# Editing a minibinder against excinuclease ABC subunit C

The target is bacterial excinuclease ABC subunit C.

Target sequence: MATSEHFFYVLECIDGSYYAGYTNDLERRLRVHNEGKGAKYTRGRLPVRYVYREMYETKREAMQAEYQFKTLNRSQKEQYIRKERTE

Starting binder, the first baseline: PPGLLRRLIEAAAAGGPGSARANRLLDRFYDSFAAFQQLADAAAEGELTKDEIRRQFRRLARSFRRTFGIDVSSIDSDDPNFADAVDRLLEANQ

All structures and binding effects here come from computation, not measurement.

## Round 1: A34M

Problem: Binder A34, on helix 2, rests against the target's Y22 and K59. Does A34M bind more tightly or more loosely than the baseline?

Solution: More loosely, by prediction, so the edit is dropped. Methionine touches target Y22, T23 and N24 but leaves K59, and binder Q37 stops packing against Y22. The long side chain probably crowds this spot.

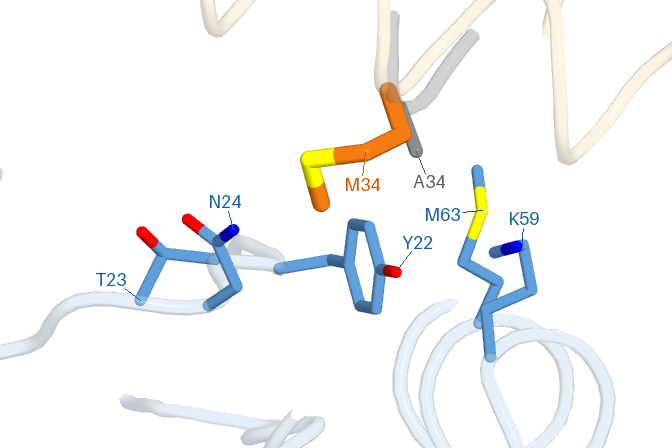
A34M beside target Y22, T23, N24, K59 and M63, with the old side chain gray, the new one orange and target residues blue. Each close-up shows one of several predicted models, with close polar atoms joined by dashes; the text follows the consensus of the predictions, so the two can differ.

## Round 2: D27A

Problem: Binder D27, on helix 2, forms a salt bridge with target R60. What is the expected outcome of D27A?

Solution: Probably unchanged binding, and the baseline stays. Alanine makes no lasting target contact. The bridge may be dispensable, or offset by new contacts elsewhere, such as binder R6 against target Y67.

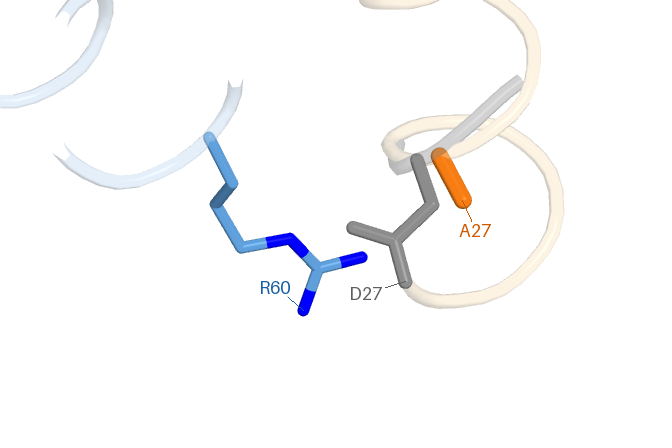
D27A with target R60.

## Round 3: A34V

Problem: Back at binder A34, next to target Y22 and K59, which way does A34V move binding?

Solution: Neither way in the model, so alanine stays. Valine keeps both contacts, suggesting that this site has room for a compact side chain, though less for methionine's length.

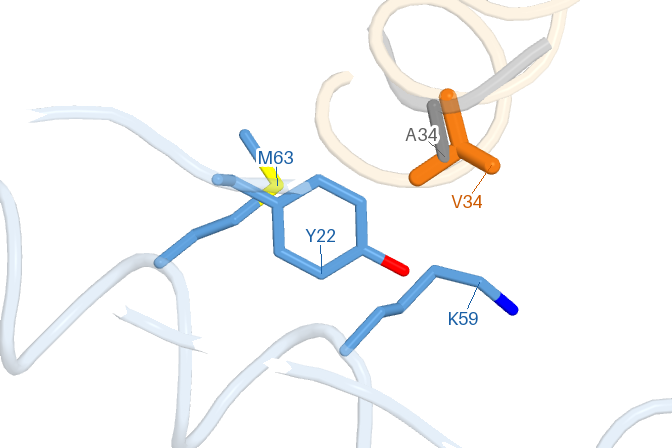
A34V among target Y22, K59 and M63.

## Round 4: R54E

Problem: Binder R54, on helix 3, has no consistent contact with the target. What happens to affinity with R54E?

Solution: Predicted affinity holds steady, and the baseline stands. Glutamate also stays clear of the target, which probably explains why reversing the charge matters so little.

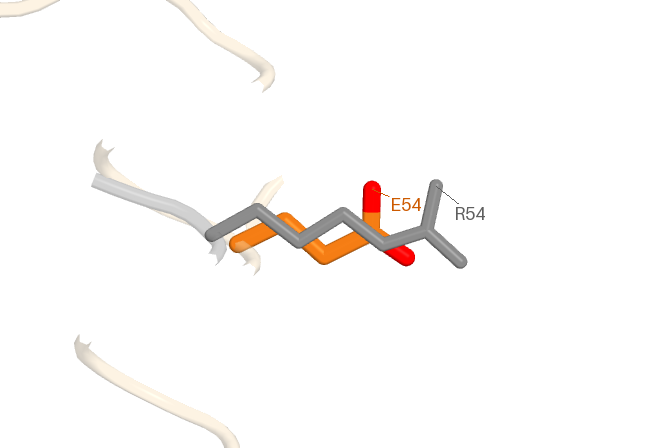
R54E, with no target residue near enough to draw.

## Round 5: A44M

Problem: Binder A44, on helix 2, nestles against target V32 and K37, with a backbone hydrogen bond to K37. What does A44M do to binding?

Solution: It weakens predicted binding and is set aside. Methionine keeps the interactions with target K37 but loses V32. Alanine's methyl group apparently fits where a longer chain cannot.

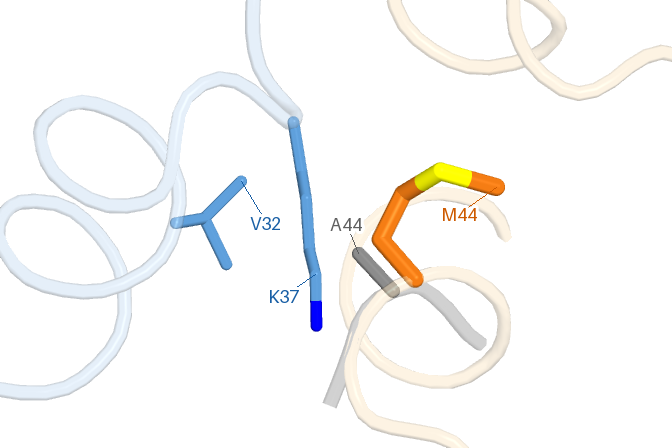
A44M next to target V32 and K37.

## Round 6: R6I

Problem: Binder R6, on helix 1, only grazes target Y67. Is the R6I variant a tighter or looser binder?

Solution: Neither; it is predicted to bind about as well and is not kept. Isoleucine settles against the target's Y67 ring, a reasonable hydrophobic pairing that brings no evident gain.

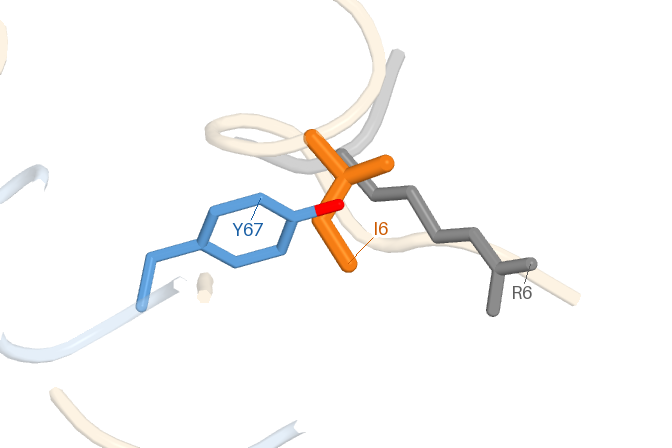
R6I beside target Y67.

## Round 7: L5H

Problem: Binder L5, also on helix 1, makes only glancing contact with target Y67. What should we expect from L5H?

Solution: Probably improved binding, and L5H joins the baseline. Histidine lies against target Y67, as does binder R6 now. Binder Y30 gains a hydrogen bond to target Q64, and binder E45 a salt bridge to target R28. Contact between the aromatic rings may help, along with these wider adjustments.

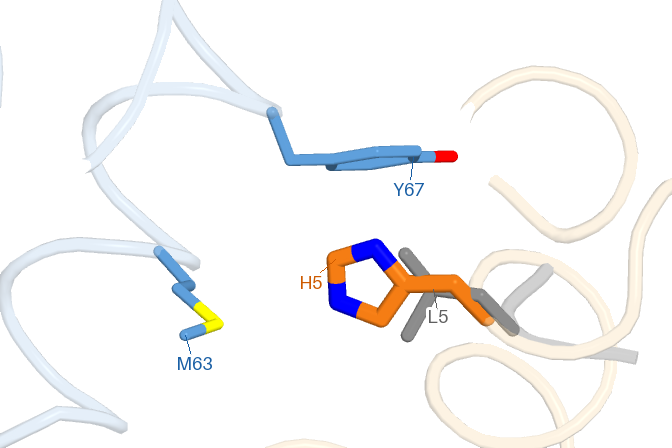
L5H with target M63 and Y67.

## Round 8: E45Y

Problem: Binder E45, on helix 2, forms salt bridges with target R28 and R31, touches V32 and sits near the like-charged E35. In which direction does E45Y shift binding?

Solution: Downward: modelled binding deteriorates, so glutamate stays. Tyrosine leans only on target R31. Its bulky ring seems to give up the bridges and the V32 contact for little in return.

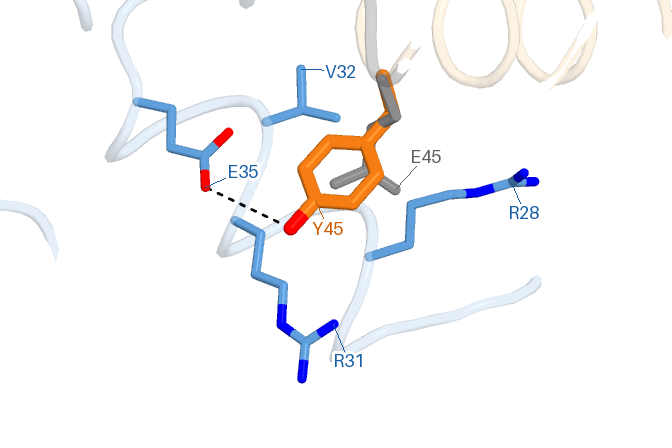
E45Y among target R28, R31, V32 and E35.

## Round 9: E45L

Problem: Binder E45 still meets target R28, R31 and V32. How does affinity respond to E45L?

Solution: Computed affinity holds steady, leaving the baseline as it is. Leucine loses the salt bridges but, unlike tyrosine, stays against target R28, R31 and V32. Good packing, plus relief from the repulsion of target E35, may make up for the lost bridges.

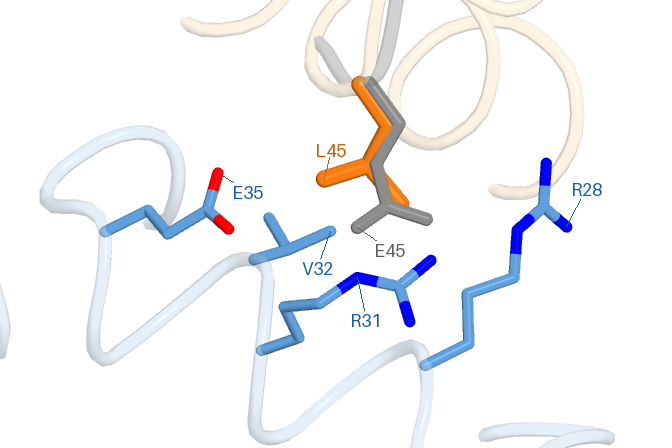
E45L among target R28, R31, V32 and E35.

## Round 10: I9L

Problem: Binder I9, on helix 1, sits against target Y67. What effect does I9L have?

Solution: Nothing notable is predicted, and isoleucine remains. Leucine keeps target Y67 and also reaches Q64. These similarly sized hydrophobic residues appear interchangeable here.

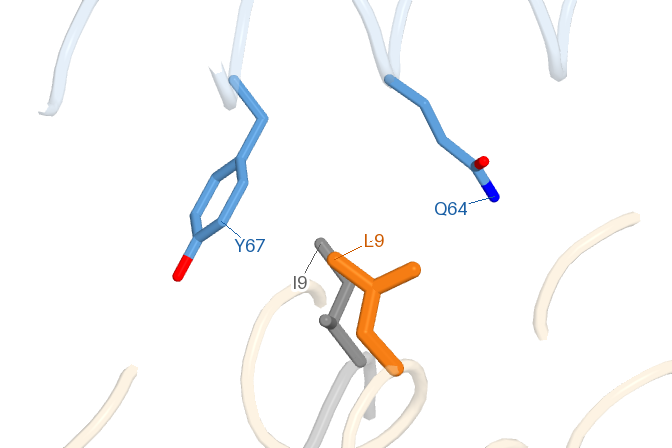
I9L near target Q64 and Y67.

## Round 11: Y30R

Problem: Binder Y30, on helix 2, lies across target R60 and M63 and hydrogen-bonds to Q64. Does Y30R tighten or loosen binding?

Solution: Predicted binding is far looser, and the edit is discarded. The variant has no reliably modelled placement, so its contacts are unknown. Plausibly, arginine sacrifices the ring's packing while bringing positive charge close to target K59 and R60.

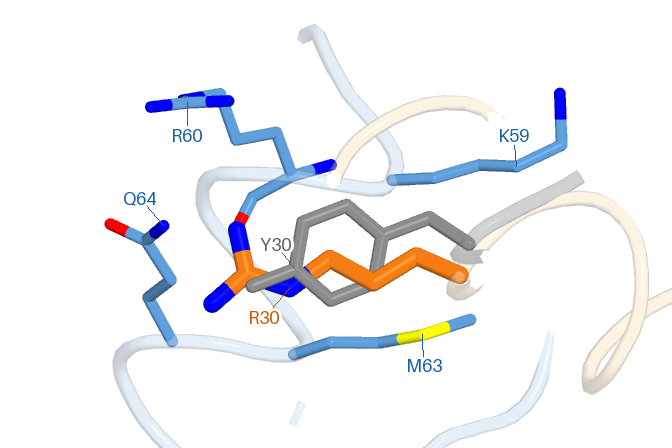
Y30R laid onto the earlier design's pose, with target K59, R60, M63 and Q64.

## Round 12: A42R

Problem: Binder A42, on helix 2, just brushes target R28. What is the likely outcome of A42R?

Solution: Probably unchanged binding, so the baseline carries on. Arginine puts a like charge near target R28, and binder Q38 loses touch with target N24. The contacts do not explain why this is tolerated.

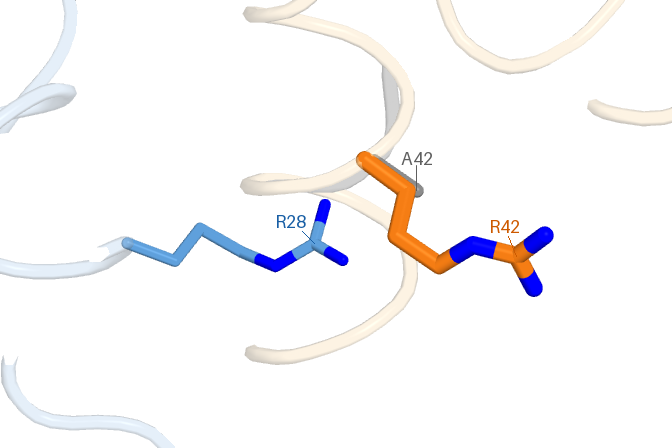
A42R beside target R28.

## Round 13: Y30W

Problem: Binder Y30 again starts against target R60 and M63, hydrogen-bonded to Q64. Which way does binding go with Y30W?

Solution: Sharply downward in the prediction, so tyrosine stays. Tryptophan touches target R60, M63 and Q64 but lacks the hydrogen bond, and binder H5 comes away from target Y67. Together with Y30R, this suggests that the site depends on tyrosine's particular size and hydrogen bonding.

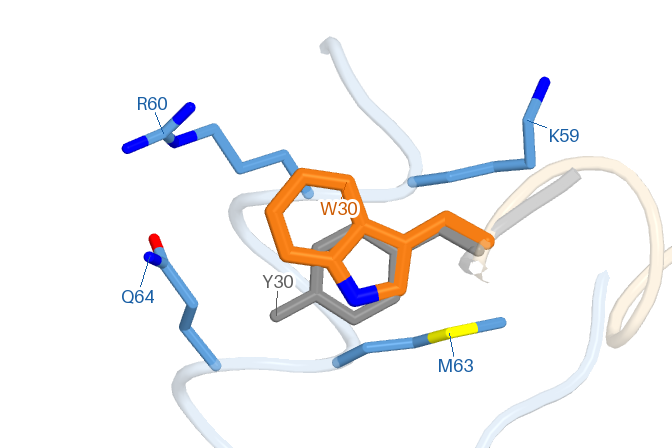
Y30W with target K59, R60, M63 and Q64.

## Round 14: L90Y

Problem: Binder L90, on helix 4, makes no sustained target contact. What happens to affinity when L90Y is introduced?

Solution: Predicted affinity rises, and L90Y joins L5H in the baseline. Tyrosine reaches target M63 and E66 and hydrogen-bonds to E66. Other contacts shift, with binder F33 leaving target M63, for example. The longer, hydroxyl-tipped side chain probably spans a gap that leucine cannot.

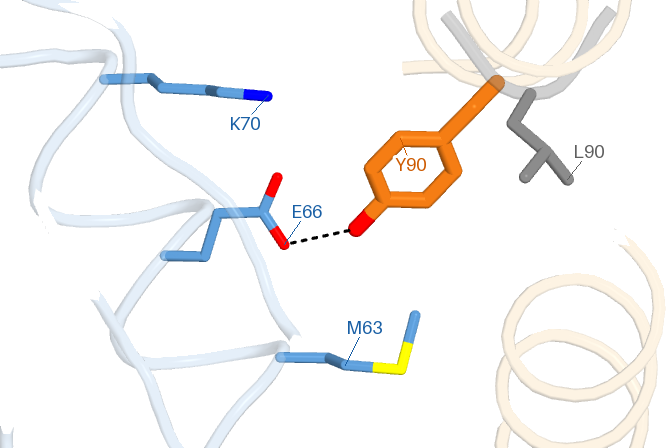
L90Y near target M63, E66 and K70.

## Round 15: Q38R

Problem: Binder Q38, on helix 2, touches target N24. What does Q38R do to binding?

Solution: Nothing notable in the model, so it is not adopted. Arginine keeps the same contact and finds no partner for its charge, which may be why little changes.

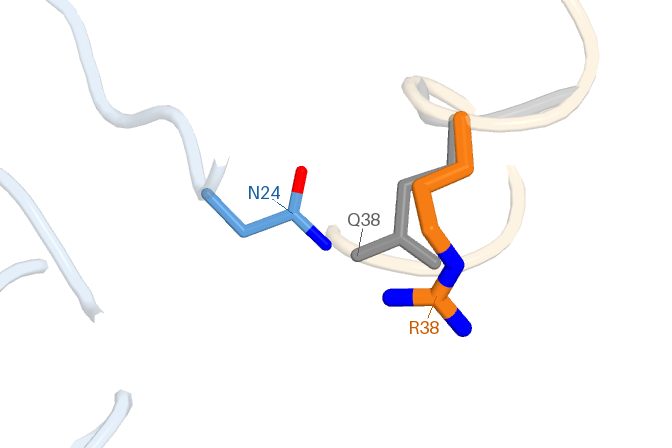
Q38R beside target N24.

## Round 16: Q37E

Problem: Binder Q37, on helix 2, hydrogen-bonds to the backbone of target Y22 and rests on target R29. Does Q37E bind more or less tightly than the baseline?

Solution: Neither, as computed, and glutamine stays. Glutamate gains a salt bridge with target R29 but gives up the backbone bond, and binder Y90 loses its hydrogen bond to target E66. The gain and losses may cancel.

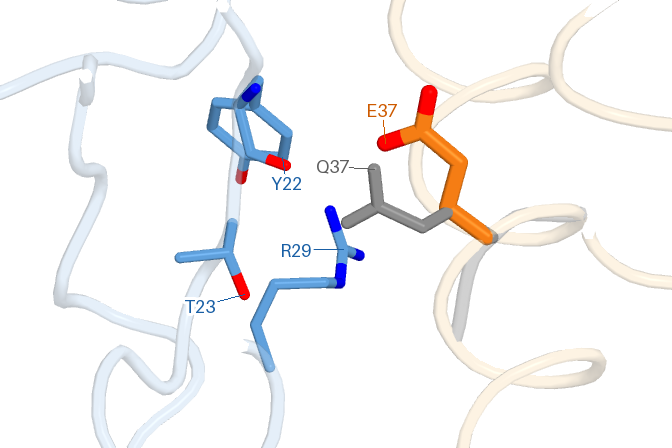
Q37E with target Y22, T23 and R29.

## Round 17: N23S

Problem: Binder N23, on helix 2, hydrogen-bonds to target R60. What outcome is expected for N23S?

Solution: Probably unchanged binding, and the baseline holds. Serine also hydrogen-bonds to target R60 and adds a backbone bond, so either small polar residue seems to serve.

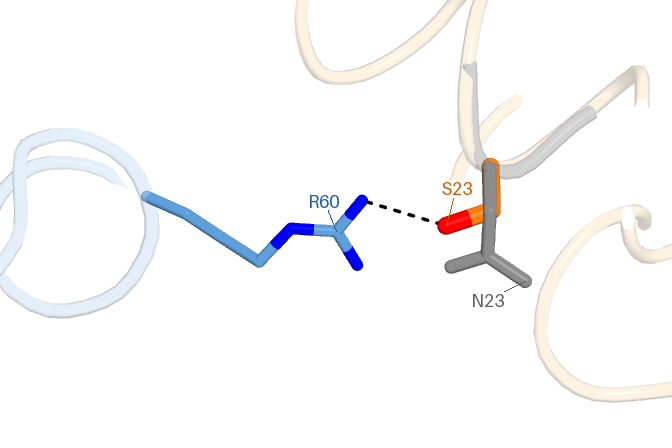
N23S next to target R60.

## The final design: L5H+L90Y

The best design in the series is L5H+L90Y, predicted to bind far better than the start.

Final sequence: PPGLHRRLIEAAAAGGPGSARANRLLDRFYDSFAAFQQLADAAAEGELTKDEIRRQFRRLARSFRRTFGIDVSSIDSDDPNFADAVDRLYEANQ

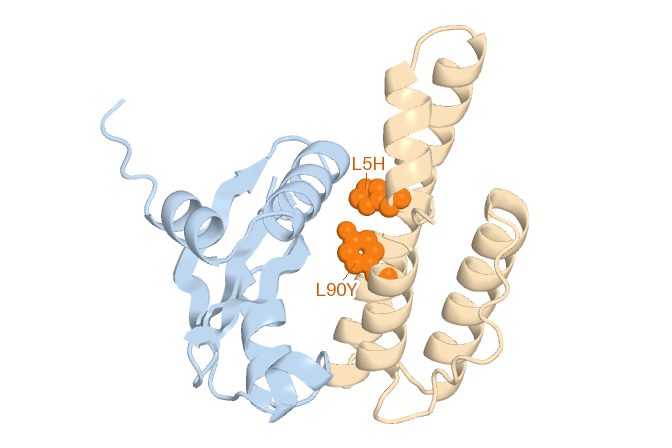
The whole final complex, with the target pale blue, the binder pale orange and the L5H and L90Y side chains as orange spheres.

## What this target wants from a binder

The predictions favor tyrosine at binder position 30, where it covers target K59, R60, M63 and Q64 and hydrogen-bonds to Q64. They also favor rings on the neighboring helices: histidine at binder position 5 against target Y67, and tyrosine at 90 against target M63 and E66.

Along binder helix 2, the models prefer alanine or valine at 34, alanine at 44, and glutamate or leucine at 45, either of which engages target R28, R31 and V32. Binder D41 forms a salt bridge with target R29, and binder D84 and D87 sit by target A39, though no round tests their importance.

For predicted binding, avoid arginine or tryptophan at binder position 30 above all, then methionine at 34 or 44 and tyrosine at 45. Individual salt bridges at 27 and 37 come or go with little computed effect, which suggests getting side-chain size and shape to fit before adding charge.